# Tuning a nanobody against a PLAT domain-containing protein

The target is a PLAT domain-containing protein from Flavobacteriales. The nanobody's site lies mostly on its strands, with some adjoining loop residues.

Target sequence: MKNLKFVFISFSILLMSCHKHNEATNADITLIEPMEGDTLLFGEELHAEGTIVGDGELHGYSLNMINQTTGETLLTKATSDHAETYSFHEHWVNSVTDTSNVKIIVEVELNHDGDMTSKEINVVCLPQ

Starting nanobody: EVQLVESGGGLVQAGGSLRLSCVASGISSFLAVMAWYRQPPGNERDWVATILGSSTIYADSVKGRFTVSRDNAKNTLYLQMNSLEPEDTATYYCWDEANKIWGQGTLVTVSS

All structures and binding effects described here are computed predictions, not laboratory measurements.

Residues are numbered sequentially along each chain, not by an antibody scheme. Swapped residues belong to the nanobody, and the partners they touch belong to the target. Each mutant is built on and compared with the reference, the best design so far, initially the starting nanobody.

## Ile57→Ser and Glu97→His

Q: Ile57 in CDR2 rests on target Ile66, Gln68, Lys103 and Ile105, and Glu97 in CDR3 touches Thr73. How do serine and histidine fare?

A: The mutant ranks far worse and is dropped. It cannot be placed reliably on the target, so its contacts are unknown.

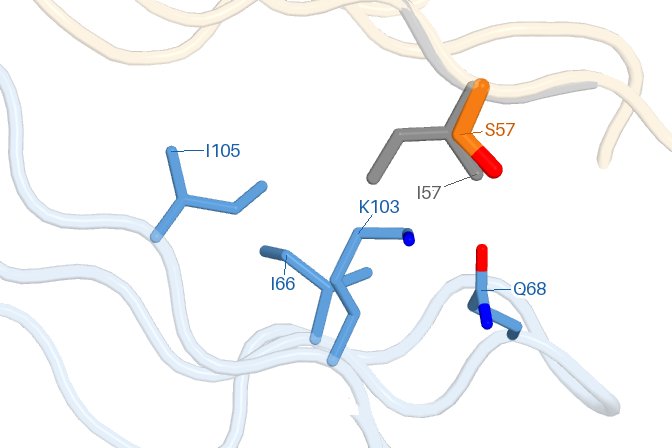
Ile57→Ser is overlaid on the reference pose near target Ile66, Gln68, Lys103 and Ile105, with the old side chain gray, the new orange and the target blue. Throughout, dashed lines are the polar contacts of just the one model drawn; a bond that most other predictions lack is treated as absent in the text.

## Leu52→Gln and Ser55→Asn

Q: In CDR2, Leu52 touches Ile66 and Ile105, while Ser55 hydrogen-bonds to Glu107 through backbone and side chain. What do two amides do?

A: Predicted affinity is lower, and the reference stays. Gln52 hydrogen-bonds to Ser62 and touches Asn64 and Ile105, while Asn55 only meets Ile105. The new bond may not repay the lost Ile66 and Glu107 contacts.

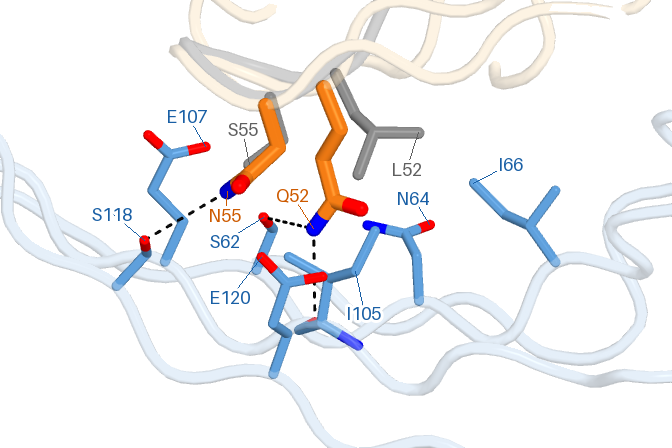
Leu52→Gln and Ser55→Asn appear with target Ser62, Asn64, Ile105 and Glu107.

## Ser55→Tyr and Ile57→Glu

Q: Ser55 bonds to Glu107, and Ile57 covers the patch around Ile66. What follows from tyrosine and glutamate?

A: The ranking is about the same, and neither is kept. Tyr55 trades Glu107 for packing against Lys103 and Ile105. Glu57 hydrogen-bonds to Gln68, which nanobody Trp47 no longer touches. Gains and losses plausibly cancel.

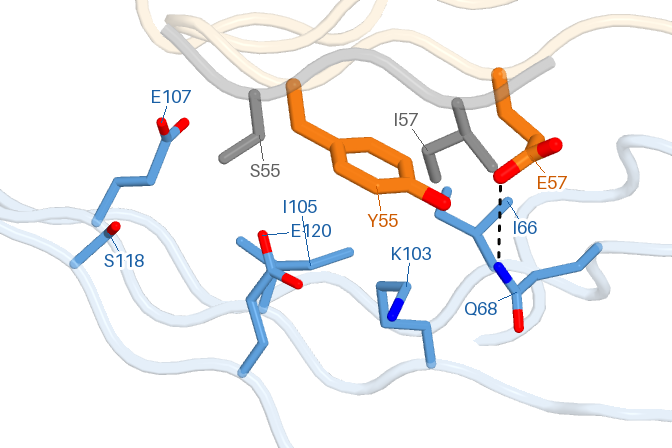
Ser55→Tyr and Ile57→Glu appear with target Gln68, Lys103, Ile105 and Glu107.

## Phe30→Ser and Glu97→Leu

Q: Phe30 in CDR1 lies against Glu109 and Met116, and Glu97 against Thr73. What happens with serine and leucine?

A: Predicted affinity is far lower, and both are discarded. No dependable pose emerges to explain why.

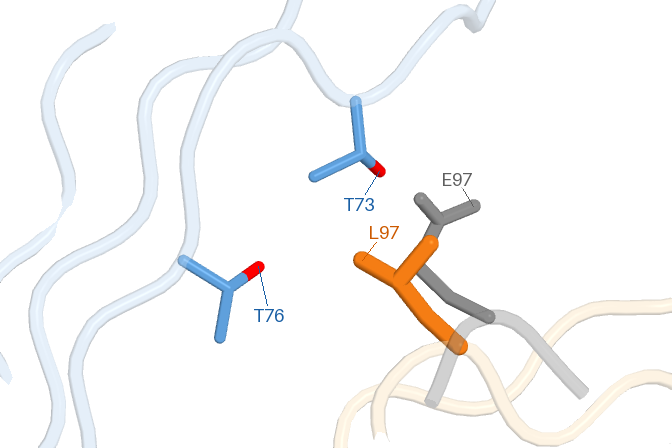
Glu97→Leu is shown near target Thr73 and Thr76.

## Phe30→Leu and Ser55→Asp

Q: Phe30 contacts Glu109 and Met116, and Ser55 bonds to Glu107. How do leucine and aspartate compare?

A: This mutant is expected to be a weaker binder and is dropped. Leu30 touches Gly114 and Met116. Asp55 forms a salt bridge with Lys103 but leaves Glu107, and nanobody Ser54 loses a Glu107 bond too. Asp55 also sits near Glu120, where like charges may repel.

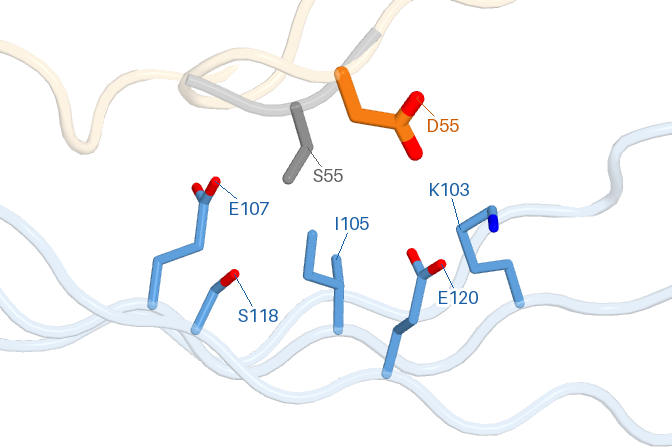
Ser55→Asp is shown with target Lys103, Glu107 and Glu120.

## Ile57→Met and Glu97→Tyr

Q: Ile57 sits on the Ile66 patch, and Glu97 on Thr73. What comes of methionine and tyrosine?

A: The mutant ranks far worse, so the reference stands. Its placement is too uncertain to interpret.

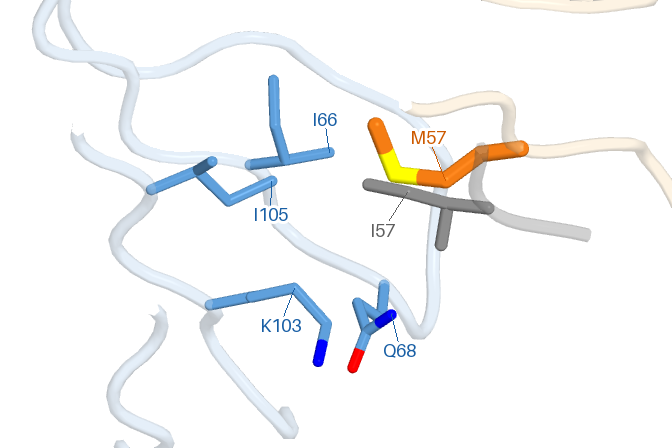
Ile57→Met appears with target Ile66, Gln68, Lys103 and Ile105.

## Phe30→Asn and Glu97→Thr

Q: Phe30 meets Glu109 and Met116, and Glu97 meets Thr73. What do smaller polar residues do?

A: Predicted affinity is far lower, with no reliable pose, and neither is kept. Every unplaced mutant so far alters Glu97, suggesting a sensitive position, though each carries a second swap.

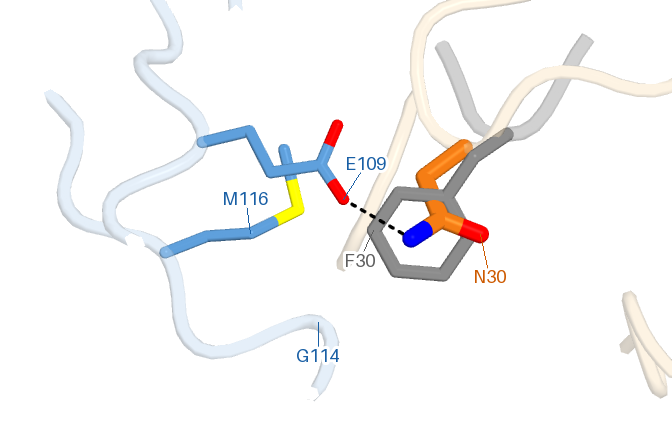
Phe30→Asn is shown near target Glu109, Gly114 and Met116.

## Leu31→Phe and Ile57→Leu

Q: Leu31 in CDR1 touches Tyr61 and Ser62, and Ile57 covers the Ile66 patch. How do phenylalanine and leucine fare?

A: The mutant is expected to be a much stronger binder and becomes the reference. Phe31 keeps its predecessor's partners and adds Gly60, Glu107 and Met116, while Leu57 covers the same patch as before. The broad ring probably suits the space over Gly60, which lacks a side chain, although Leu57 may also contribute.

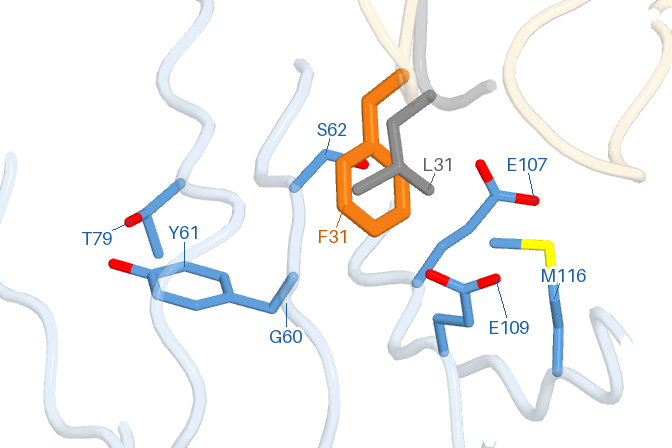
Leu31→Phe appears with target Gly60, Tyr61, Ser62, Glu107 and Met116.

## Phe30→Arg and Leu52→Val

Q: Phe30 now touches Met116, and Leu52 touches Asn64, Ile66 and Ile105. What changes with arginine and valine?

A: Predicted affinity is about level, and the reference stays. Arg30 forms a salt bridge with Glu109 and contacts Gly114 and Met116, while Val52 retains only Asn64. The two effects may cancel, or both be small.

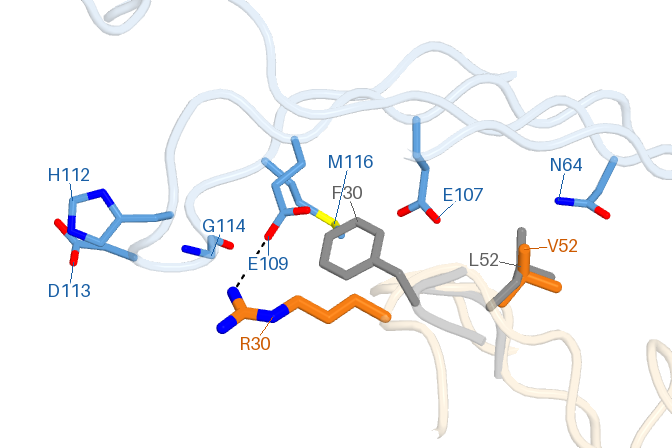
Phe30→Arg and Leu52→Val appear with target Asn64, Glu109, Gly114 and Met116.

## Leu52→Ile and Ser55→Arg

Q: Leu52 lies against Asn64, Ile66 and Ile105, and Ser55 bonds to Glu107. What about isoleucine and arginine?

A: The mutant ranks worse and is dropped. Ile52 loses Ile105. Arg55 hydrogen-bonds to Ser118 and pairs with Glu120's charge, but both it and nanobody Gly53 lose their Glu107 bonds, which may outweigh those gains.

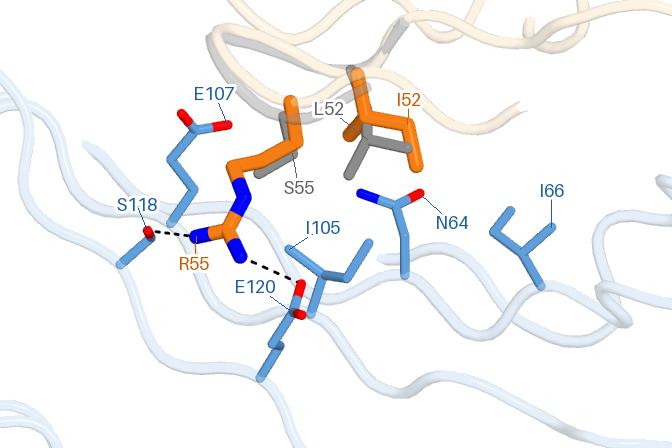
Leu52→Ile and Ser55→Arg appear with target Ile105, Glu107, Ser118 and Glu120.

## Leu52→Asn and Leu57→Ile

Q: Both leucines touch Ile66 and Ile105, among other partners. How do asparagine and isoleucine compare?

A: Predicted affinity is far lower, so both leucines stay. Asn52 loses Ile66, and Ile57 loses Lys103 and Ile105. Nanobody Ser54 and Ser55 also lose bonds to Glu107, suggesting that CDR2 as a whole sits less well.

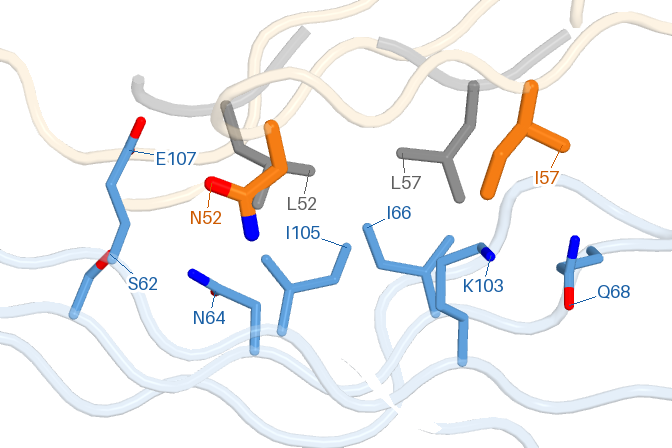
Leu52→Asn and Leu57→Ile appear with target Ile66, Lys103, Ile105 and Glu107.

## Phe30→Ile and Leu52→Val

Q: Phe30 rests on Met116, and Leu52 on Asn64, Ile66 and Ile105. What do two β-branched residues do?

A: The mutant ranks better, and both swaps enter the reference. Ile30 contacts Glu109 and Met116. Val52 only grazes the target, while nanobody Ser55 gains Ile105 packing and a hydrogen bond to Glu120. Since Val52 with Arg30 gave no gain, isoleucine appears the better fit at 30 here.

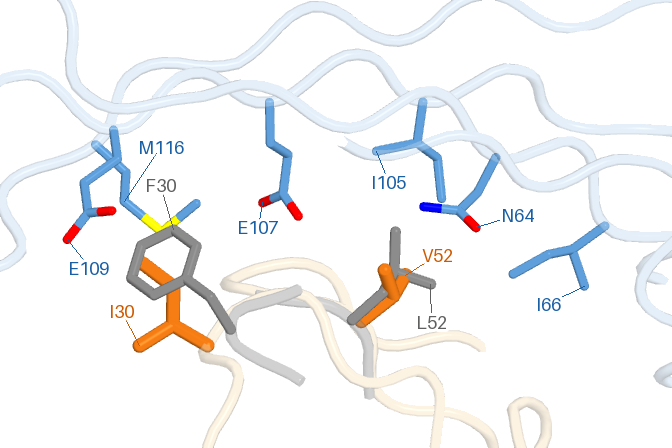
Phe30→Ile and Leu52→Val appear with target Asn64, Ile105, Glu109 and Met116.

## Ile30→Val and Phe31→Arg

Q: Ile30 touches Glu109 and Met116, and Phe31 spans Gly60, Tyr61, Ser62, Glu107 and Met116. What follows from valine and arginine?

A: A weaker binder is expected, and the reference holds. Val30 loses Glu109. Arg31 forms a salt bridge with Glu109 but gives up Glu107 and Met116, so charge pairing may not replace the lost packing.

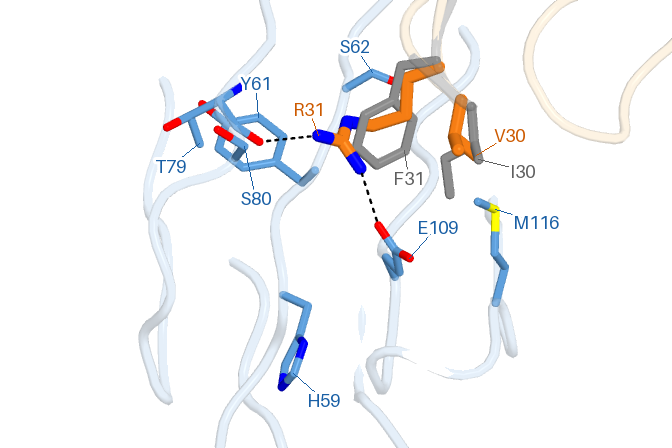
Ile30→Val and Phe31→Arg appear with target Tyr61, Ser62, Glu109 and Met116.

## Ile30→Arg and Glu97→Asn

Q: Ile30 lies against Glu109 and Met116, and Glu97 against Thr73. How do arginine and asparagine fare?

A: The ranking is essentially unchanged, and the reference stays. Both positions keep their partners and Arg30 adds a Glu109 salt bridge, but nanobody Phe31 loses Glu107. Position 97 apparently tolerates asparagine, though the contacts do not explain why.

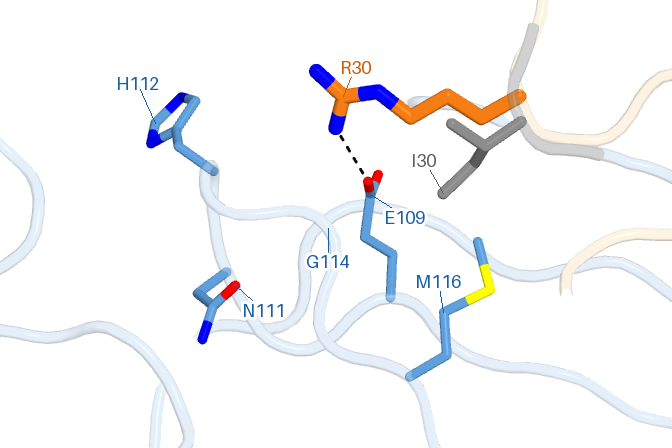
Ile30→Arg is shown near target Glu109 and Met116.

## Phe31→Met and Thr50→His

Q: Phe31 covers the surface around Gly60, while Thr50 in CDR2 just brushes Ile66 and Gly71. What do methionine and histidine do?

A: The mutant ranks far worse and is discarded. His50 settles against Ile66 and Gly71, but Met31 retains only Tyr61 and Met116. Losing the ring is a likely cost, though histidine may share the blame.

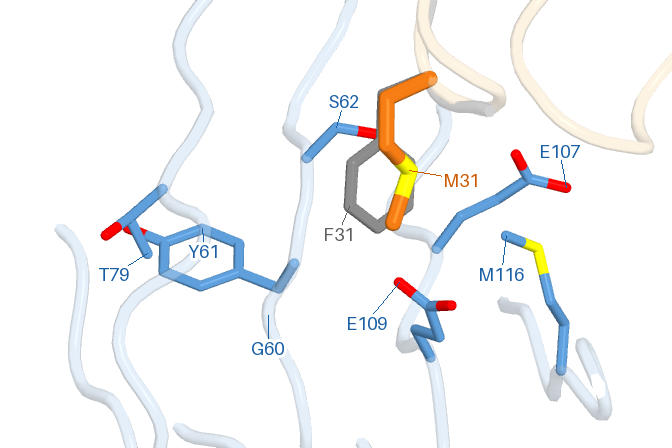
Phe31→Met appears with target Gly60, Tyr61, Ser62, Glu107 and Met116.

## Phe31→Leu and Val52→Leu

Q: Phe31 lies over Gly60 and its surroundings, and Val52 skims Asn64, Ile66, Ile105 and Glu107. What if both revert to leucine?

A: Predicted affinity is lower, and neither is kept. Leu52 contacts Asn64 and Ile105, while nanobody Ser55 loses its Glu120 bond. Leu31, like methionine, holds only Tyr61 and Met116, again suggesting that the ring matters.

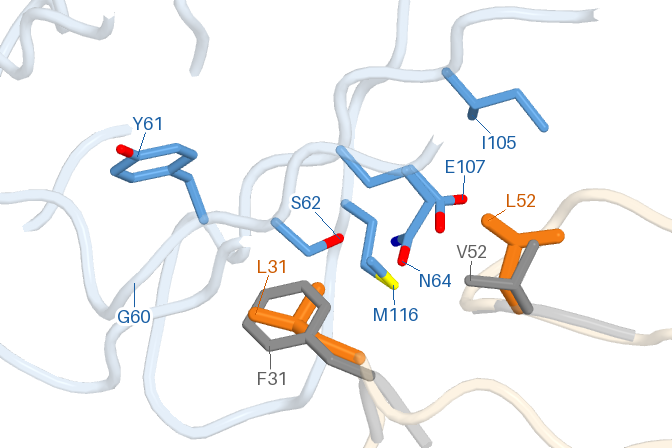
Phe31→Leu and Val52→Leu appear with target Tyr61, Asn64, Ile105 and Met116.

## Ser54→Ile and Glu97→Asn

Q: Ser54 in CDR2 bonds to Glu107 through backbone and side chain, and Glu97 touches Thr73. What comes of isoleucine and asparagine?

A: Predicted affinity is higher, and both are kept. Ile54 preserves the backbone bond and lies against Met116, Thr117 and Ser118, while Asn97 still touches Thr73. The added packing probably outweighs the lost hydroxyl bond, though neither swap is tested alone.

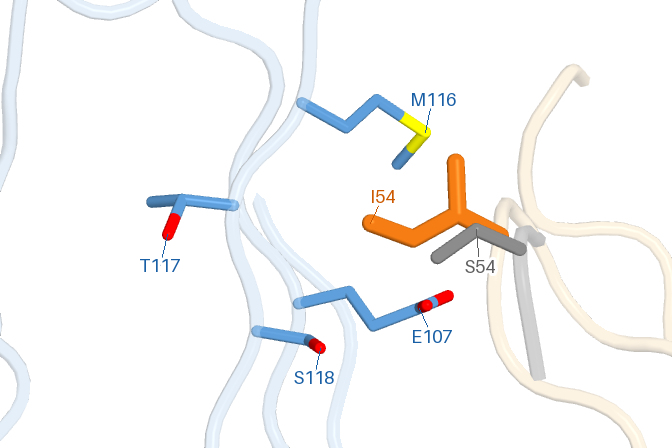
Ser54→Ile appears with target Glu107, Met116, Thr117 and Ser118.

## The final design

This last mutant is the best overall and ranks far better than the start, with a confidently predicted interface. It carries Phe30→Ile, Leu31→Phe, Leu52→Val, Ser54→Ile, Ile57→Leu and Glu97→Asn.

Final nanobody: EVQLVESGGGLVQAGGSLRLSCVASGISSIFAVMAWYRQPPGNERDWVATIVGISTLYADSVKGRFTVSRDNAKNTLYLQMNSLEPEDTATYYCWDNANKIWGQGTLVTVSS

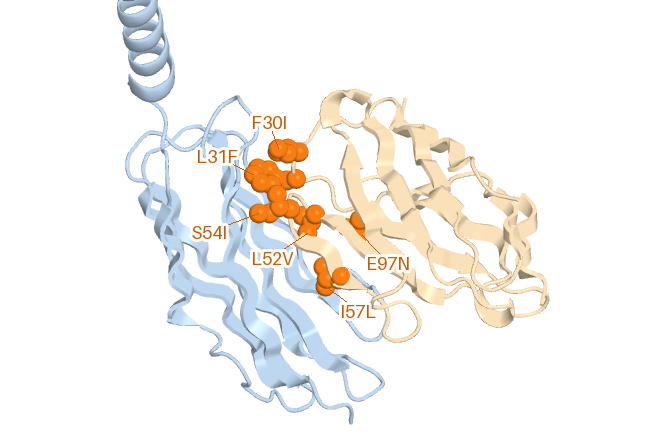
The final complex shows the target in pale blue and the nanobody in pale orange, with changed side chains as orange spheres.

## What this target wants from a binder

The predictions favor hydrophobic packing around hydrogen bonds to target Glu107. In CDR1, that means an aromatic ring at 31 over target Gly60, Tyr61 and Ser62, and isoleucine at 30 against Glu109 and Met116.

In CDR2, they favor backbone bonds from positions 53 to 55 to Glu107, with serine at 55 also reaching Glu120. Around these sit a compact valine at 52, isoleucine at 54 beside Met116, and leucine at 57 on Ile66 and Ile105. Nanobody Tyr37 and Trp47, in the framework, hold the target loop around Gly71.

Mutants that remove the ring at 31, put an amide at 52 or place a charge at 55 rank worse, and no mutant with an added salt bridge ranks better. At 97, only glutamate and asparagine appear in reliably placed designs. Because the swaps come in pairs, these single-position preferences remain inferences.